Substitutions in a minibinder against an actinomycete flavin reductase

How can a helical protein hold on to a surface where nonpolar side chains, charged groups and backbone lie side by side? That is the problem posed by a patch of strands and loops on a flavin reductase from Actinomycetes. Covering nonpolar surface is generally favorable, but any polar group covered along with it gives up water and needs a new partner.

The binding effects and structures described here are all computer predictions, not measurements.

Target sequence: MTRHSTGLTDRTPPRPPAAAAAGPGPAGTADFTHPDQARQALRRLASGVTVLTVNRDGLRHGTTASAVVALSRDPLVLGVGLSPTSTFATLVRRAGSFSVNVLSAAQSDTAHSFADPHRPLGDAQFASYEWITDPLSGAPLLEGCLSHMSCRVLGWHQVGDHDLLLAEVTGGAHRPDIPLLSFAGRVHTAALTPAPVPQATMPAPSHSEVS

Starting binder sequence: SIDEEDEKILAANLFEFFKKMDKAKSEKEADKILEQFYKDLVKDMPNKSKAKSIFKKNRKKIKKYGKFLKKFYGSDSSSQKSFAKRLAKALMKQ

Predicted starting complex, target first:
């Protein structure tokens, strides 16, 4: 399942000026599946890809999510956009805790598996994976991930057609790896290249502190 | 409290176990480190019966955590220490 953060653009945009030019040719005129320009613009906001996992009294479930965002540094808080009909959302409301599995580039099949609405229920979802129990949430931690986070639910807010789950990050770990990315409606497995560092500026010593 | 002292000692012993597991290069070395963890836990923890019970109930799980953390976190001591504290809290509640 490809997720996008429709709630981020829910405020009413300004009315455009009167259209001055004819629209595109006939291929786009009656096609209601033709991409909305605003939705396409939003999809260019790259994100990581995760599998959220939960354990509710022995019932384990995972779901792919890319609408995960860091919100606060102290306390450490993240937000998750979830469909209100999500099985994960139903289970985590009762469990009160969950885990975030931040996927590496090698895990695109994992992302597709936990996005599949026809995936098996319960532990069968995890049969093809090595995993271990998160000691805080009880939820599966998948092998091969870029990082893991243990989360405690803080609250929920309805935002358009999605719910925003707020959670404290109570623990985690990471390893060096290449992230799986969501961009322009697809997942990507690209090597990362550090951006060039301007040679004339060294941030720490140039204008704040001299030791 | 006595339970808080036991928990701190369990966490410290788990942290040392994870650090040693980072260096294990074979299944045989991992098993040796696990058995030494058991001996050290029983020696260090005031509640010997609880120490033995925790290890007996969780031996496979503790070994799996040691191997899992090595695969994920390597030698990052901060992450290992944090995980050890959380695991100790969970194990004390059994």
């Amino acid at each position: 399942m490809t997720r996008h953060s429709t709630g981020l653009t829910d405020r009413t945009p300004p009315r455009p000026p009167a259209a001055a030019a004819a629209g595109p040719g006939p291929a786009g005129t009656a096609d209601f599946t033709h991409p909305d320009q605003a939705r396409q613009a939003l999809r260019r906001l790259a994100s990581g890809v995760t599998v959220l996992t939960v354990n509710r009294d022995g019932l384990r479930h995972g779901t792919t999510a890319s609408a995960v965002v860091a919100l606060s540094r102290d306390p450490l808080v993240l937000g998750v956009g979830l469909s209100p009909t999500s099985t994960f959302a139903t289970l985590v409301r009762r469990a009160g805790s969950f885990s975030v599995n931040v996927l590496s580039a090698a895990q695109s099949d994992t992302a597709h598996s936990f996005a599949d609405p026809h995936r098996p229920l319960g532990d069968a979802q995890f049969a093809s994976y090595e995993w271990i129990t998160d000691p805080l949430s009880g939820a599966p931690l998948l092998e091969g991930c870029l990082s893991h986070m243990s989360c405690r639910v803080l609250g929920w807010h309805q935002v358009g057609d999605h719910d925003l789950l707020l959670a404290e990050v109570t623990g985690g770990a990471h390893r060096p790896d290449i992230p799986l990315l969501s961009f322009a409606g697809r997942v990507h497995t690209a090597a990362l290249t550090p951006a060039p560092v301007p040679q004339a500026t060294m941030p720490a010593p140039s204008h704040s502190e001299v030791s | 409290s006595i339970d808080e002292e036991d928990e701190k000692i369990l966490a410290a012993n788990l942290f040392e176990f994870f650090k040693k597991m980072d260096k294990a290069k074979s299944e045989k070395e991992a098993d040796k480190i696990l058995e030494q963890f058991y001996k050290d836990l029983v020696k260090d923890m005031p509640n010997k019966s609880k120490a033995k019970s925790i290890f007996k109930k969780n031996r496979k799980k503790i070994k799996k955590y040691g191997k899992f953390l090595k695969k994920f976190y390597g030698s990052d001591s901060s992450s290992q220490k944090s995980f050890a504290k959380r695991l100790a809290k969970a194990l004390m509640k059994q």

The binder has 94 residues, so every residue numbered 130 or higher belongs to the target. At the start, helix 3 of the binder sets K64, Y65 and F68 against the target's I132, while K71 forms salt bridges with E130 and E143, and F72 and Y73 meet H148 and its surroundings. Helix 4 places F83 and A90 on P135, and R86 beside L136. Each round compares one substitution with the parent, the best design so far.

1. What does D76Q do in a loop of the binder? Computed binding stays about the same. D76 only grazes the target's H174, and the glutamine makes similarly faint contact with H174 and P176. The substitution removes a negative charge, but neither side chain has a firm partner, which suggests that this position lies too far out on the rim for the difference to matter. The starting design remains the parent.

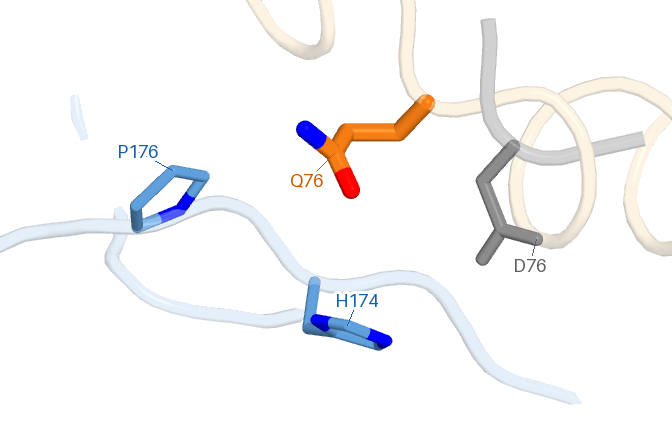
Close-up of D76Q, with the old side chain in gray, the new one in orange and the target's H174 and P176 in blue. In every panel, a dashed line is a polar contact in that particular model; the text follows the consensus of the predictions, so the two can differ.

2. F72Y adds a hydroxyl to a ring on helix 3; what follows? The predicted effect is neutral. F72 rests against the target's L142, E143, C145 and H148. The tyrosine instead hydrogen-bonds to E130 and E143 and lies against E143 and G144. Elsewhere, the binder's F83 gains contact with L141, and R86 forms a salt bridge with D134. These gains may be offset by the lost packing and the cost of taking water away from charged groups. The substitution is not kept.

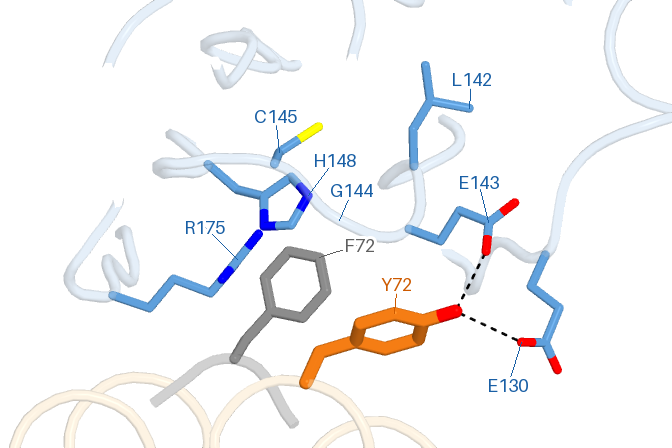
F72Y is shown with target residues E130, L142, E143, G144, C145 and H148.

3. What happens when R86A trims a long, charged side chain on helix 4 to a methyl group? Computed binding goes up. The arginine lies against the target's L136 and G171, whereas the alanine meets P135 and L136. The binder also shifts on the target, and its F72 gains contact with H174. A small nonpolar group plausibly suits the proline and leucine better, and alanine is a good helix former, though these effects cannot be separated from the shift. R86A is carried forward in the new parent.

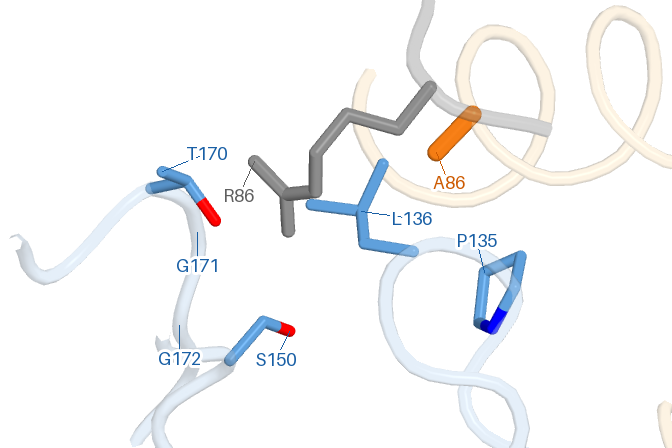
R86A is shown with target residues P135, L136, S150 and T170 to G172.

4. How does the larger ring system of F72W fare? It is expected to reduce affinity. In the shifted parent, F72 contacts the target's S147, H148, A173, H174 and R175. Tryptophan keeps only R175 from that set and adds C145. The indole probably cannot settle where the phenyl ring sits, so the bigger side chain ends up engaging less of the target. The parent keeps F72.

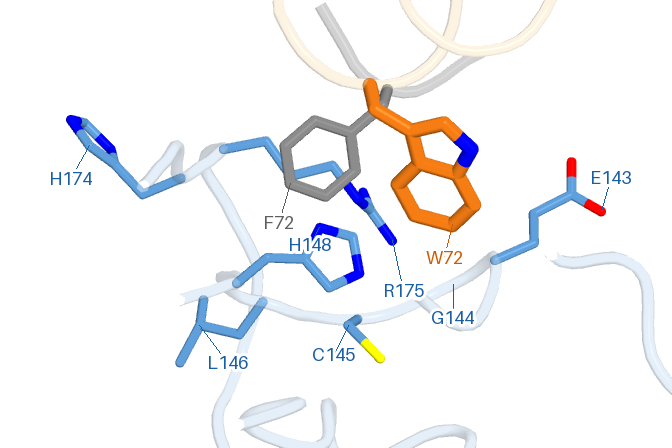
F72W appears among target residues including C145, H148, H174 and R175.

5. What is the effect of F83S, which puts a small polar residue on helix 4? Computed binding goes down sharply. In the parent, F83 lies against the target's P135, an often favorable pairing of an aromatic face with a proline ring. With serine, the binder cannot be placed reliably on the target, so there are no new contacts to interpret. The likely inference is that the phenyl ring helps anchor helix 4 and serine offers too little nonpolar surface to replace it. F83 stays.

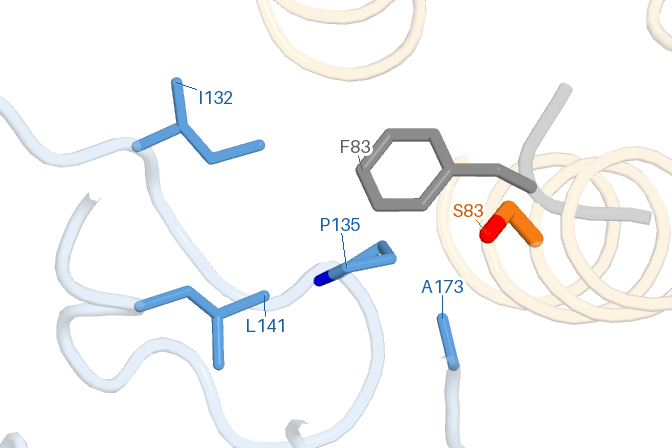
F83S is shown with the target's I132, P135, L141 and A173.

6. Does adding a negative charge to helix 2 with A30E change anything? Predicted affinity is essentially unchanged. Neither alanine nor glutamate makes lasting contact with the target from this position. Both are comfortable in a helix, so the fold presumably accepts either, and the parent stays as it is.

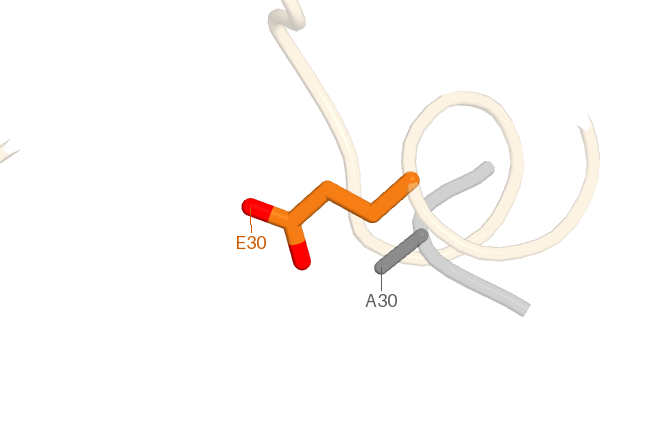
Close-up of A30E, with no target residue near enough to be drawn.

7. K64Q exchanges an amine for a neutral amide on helix 3; with what result? The predicted effect is negative. K64 hydrogen-bonds to the backbone of the target's W131 and leans on I132. Glutamine loses the hydrogen bond and only brushes I132. Lysine seems to fit because its long hydrocarbon stem can cover the isoleucine while its tip reaches the backbone, a span the shorter glutamine may not manage. K64 is retained.

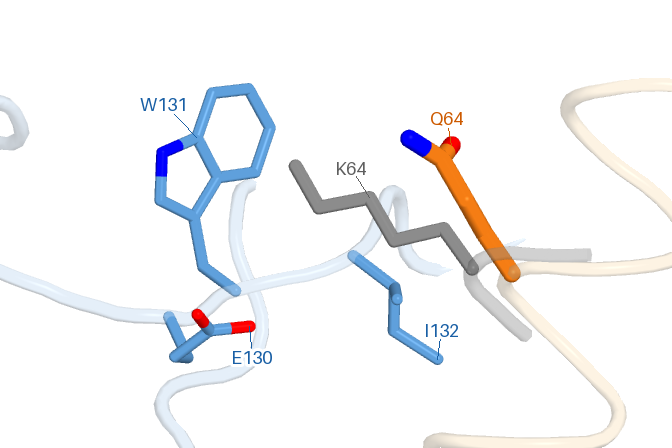
K64Q is shown beside the target's E130, W131 and I132.

8. What comes of replacing a ring with an amide in F72Q? Computed binding goes up by a large margin. F72 spreads over the target's S147, H148 and A173 to R175. Glutamine stays against H148 and hydrogen-bonds to the backbone of G144 and C145. Meanwhile the binder's Y73 gains packing and a hydrogen bond with H148, along with a hydrogen bond to the backbone of A173. A slim, neutral amide appears to satisfy the target loop's backbone while leaving Y73 room to settle, a combination that phenylalanine, tyrosine and tryptophan do not show here. F72Q joins R86A in the parent.

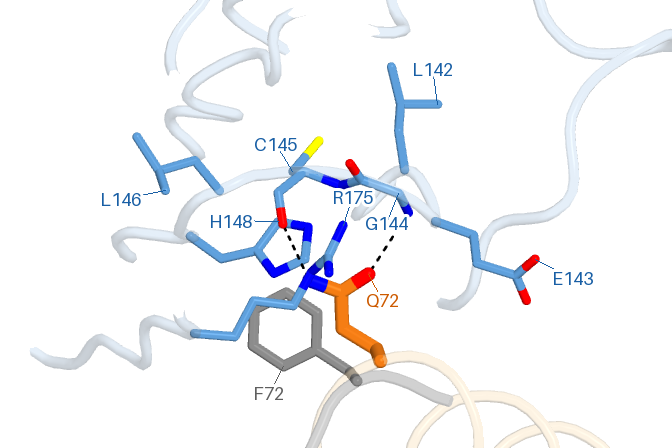
F72Q appears with target residues including G144, C145, H148 and R175.

9. How does the design respond to E16K, a charge reversal on helix 1? Computed binding holds level. Position 16 has no persistent contact with the target as either glutamate or lysine. Charges can act at a distance, but water and salt screen them, and this one is apparently too remote to count. The substitution is not carried forward.

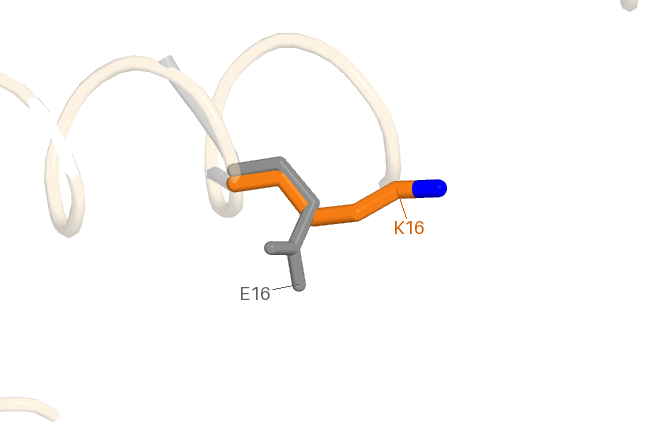
Close-up of E16K, where no target residue lies close enough to be shown.

10. What does Y73R, from phenol to guanidinium, do on helix 3? It is expected to reduce affinity greatly. Y73 lies across the target's H148, A173, H174 and R175, with hydrogen bonds to H148 and the backbone of A173. Arginine retains only a glancing contact with R175, which is also positively charged. The losses spread, as the binder's F68 parts from W131 and its L87 from P135. This suggests that the rigid ring and its hydroxyl help seat both helices. The parent keeps Y73.

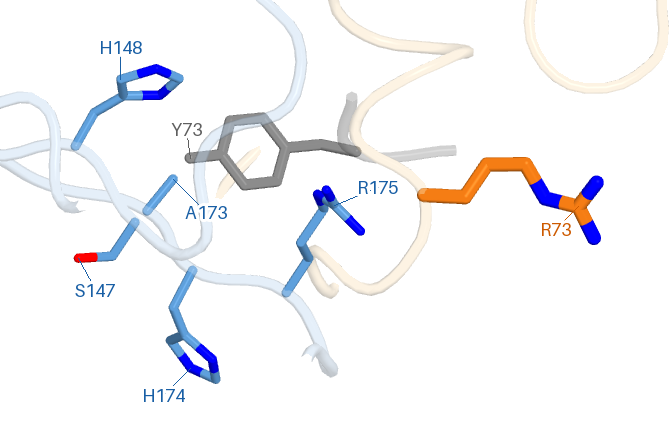
Y73R is shown with the target's S147, H148, A173, H174 and R175.

11. What happens with F83K, a long side chain ending in a charge? The predicted effect is strongly negative. In this parent, F83 covers the target's P135 and L141, while lysine merely skims L141. The binder's L87 also loses P135, and a new contact between Y65 and that proline evidently does not compensate. Taken with serine, the result suggests that this patch needs a broad nonpolar face and that length alone is no substitute. F83 stays again.

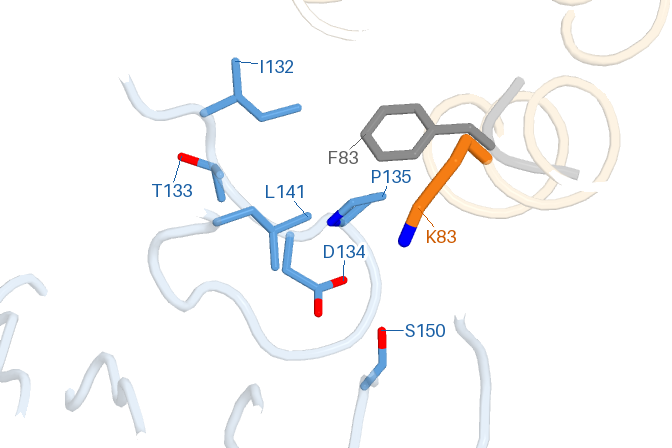
F83K appears with target residues I132 to P135, L141 and S150.

12. Y65D puts a short acid in place of a ring on helix 3; how does it compare? It is expected to enhance affinity. Y65 touches the target's I132 and hydrogen-bonds to the backbone of T133. Aspartate keeps the I132 contact and loses the bond, so the contacts do not explain the gain. One possibility is that a smaller side chain lets the rest of the helix sit more comfortably. Y65D enters the parent alongside R86A and F72Q.

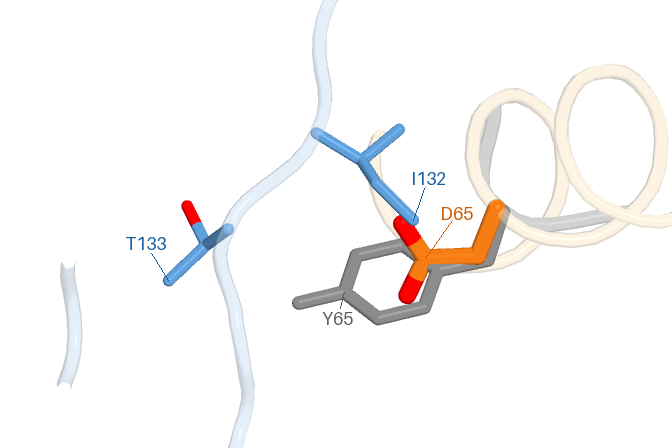
Y65D is shown next to the target's I132 and T133.

13. What about M45L, in a binder loop? There is no appreciable change in computed binding. Neither side chain stays in contact with the target, and methionine and leucine are nonpolar residues of similar size, so the interface probably feels little of the exchange. The parent keeps M45.

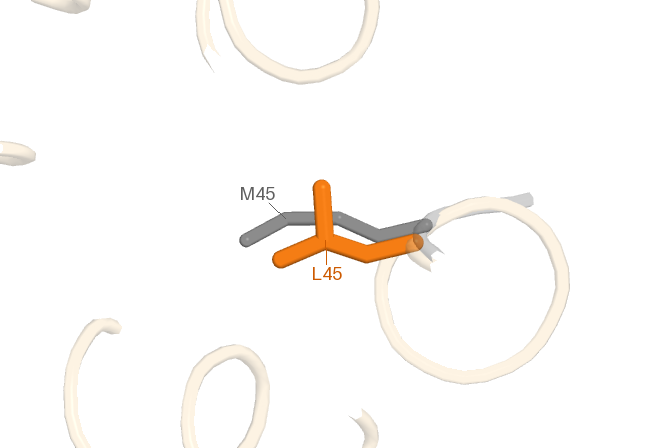
Close-up of M45L, with no target residue within drawing range.

14. How does D65W, from a carboxylate to an indole, turn out? Computed binding goes down steeply. Like aspartate, tryptophan contacts the target's I132, and it restores the hydrogen bond to the backbone of T133. The binder's F83 also gains L141 and its A90 gains P135, but Y73 loses a hydrogen bond to the backbone of H148. The contacts alone do not account for so large a drop. Since tyrosine and tryptophan both bond to T133 and both rank below aspartate, bulk here may disturb the seating of helix 3, or the negative charge may itself help. D65 is retained.

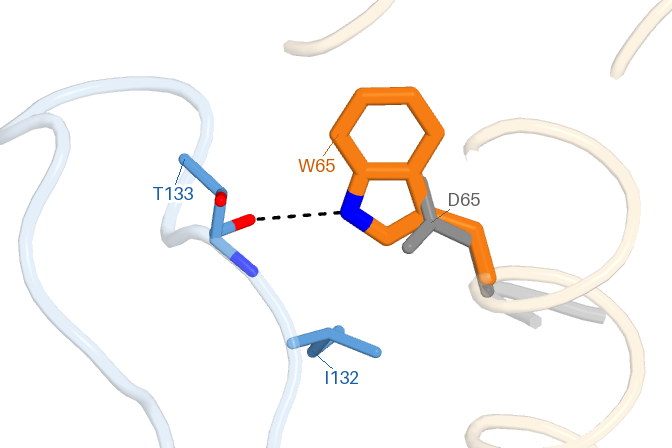
D65W is shown with target residues I132 and T133.

15. What follows when Q72E turns the amide into an acid of nearly the same shape? The predicted effect is negative. Q72 bonds to the backbone of the target's G144 and C145 and touches H148. Of these, glutamate keeps only the G144 bond. It gains a salt bridge with R175, but also sits against the like-charged E143, and the binder's Y73 loses its packing with H148 and its bonds to the backbone of H148 and A173. Repulsion, the loss of the amide's hydrogen-bond donor and the unsettling of Y73 probably outweigh the salt bridge. Q72 stays.

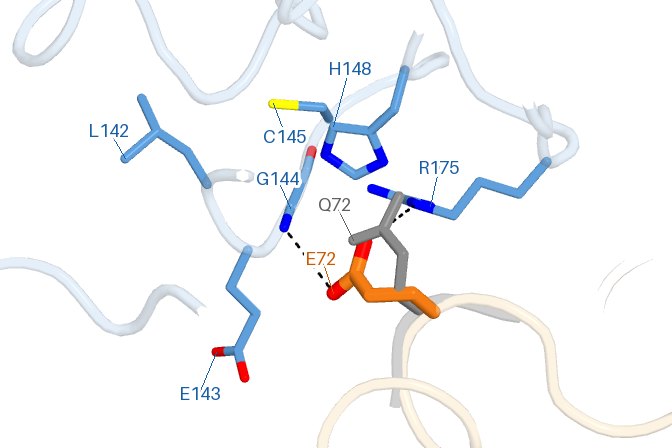
Q72E appears with the target's L142, E143, G144, C145, H148 and R175.

The best design of the series carries Y65D, F72Q and R86A. Its computed binding is far better than that of the starting design, and its interface is predicted with confidence.

Final binder sequence: SIDEEDEKILAANLFEFFKKMDKAKSEKEADKILEQFYKDLVKDMPNKSKAKSIFKKNRKKIKKDGKFLKKQYGSDSSSQKSFAKALAKALMKQ

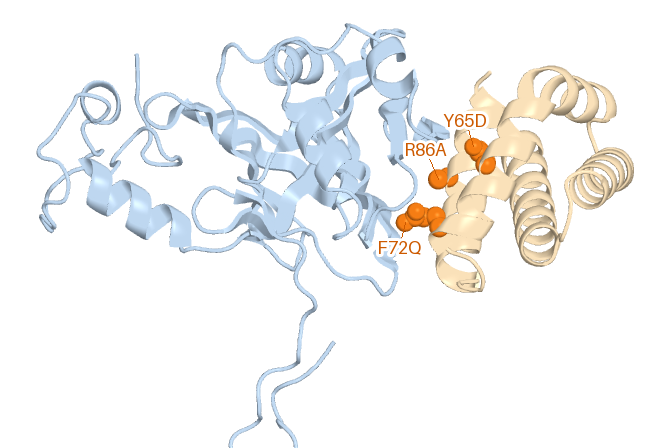
The whole final complex, with the target in pale blue, the binder in pale orange and the side chains that differ from the start as orange spheres.

What, then, does this target want from a binder? The predictions favor an interface carried by helices 3 and 4, with a neutral amide at binder position 72 to bond with the backbone of G144 and C145, and a tyrosine at 73 to lie across H148 and A173 to R175. They favor a nonpolar ring at 83 over P135, and a lysine at 64 that reaches past I132 to the backbone of W131. Small side chains do best among those tried at 65 and 86, namely aspartate beside I132 and alanine against P135 and L136. In the model, F68 also covers a broad area that includes W131, I132, L141 and L142, while K71 meets E143 and L87 meets P135, although no round tests these positions.

The predictions argue against aromatic bulk at 65 and 72, an acid at 72 beside the target's E143, glutamine at 64, arginine at 73 or 86, and small polar or positively charged replacements at 83. The substitutions tried at 16, 30, 45 and 76 make little difference. Added hydrogen bonds and salt bridges do not reliably raise computed binding here, so each is best judged together with what happens to the neighboring side chains, especially the binder's Y73.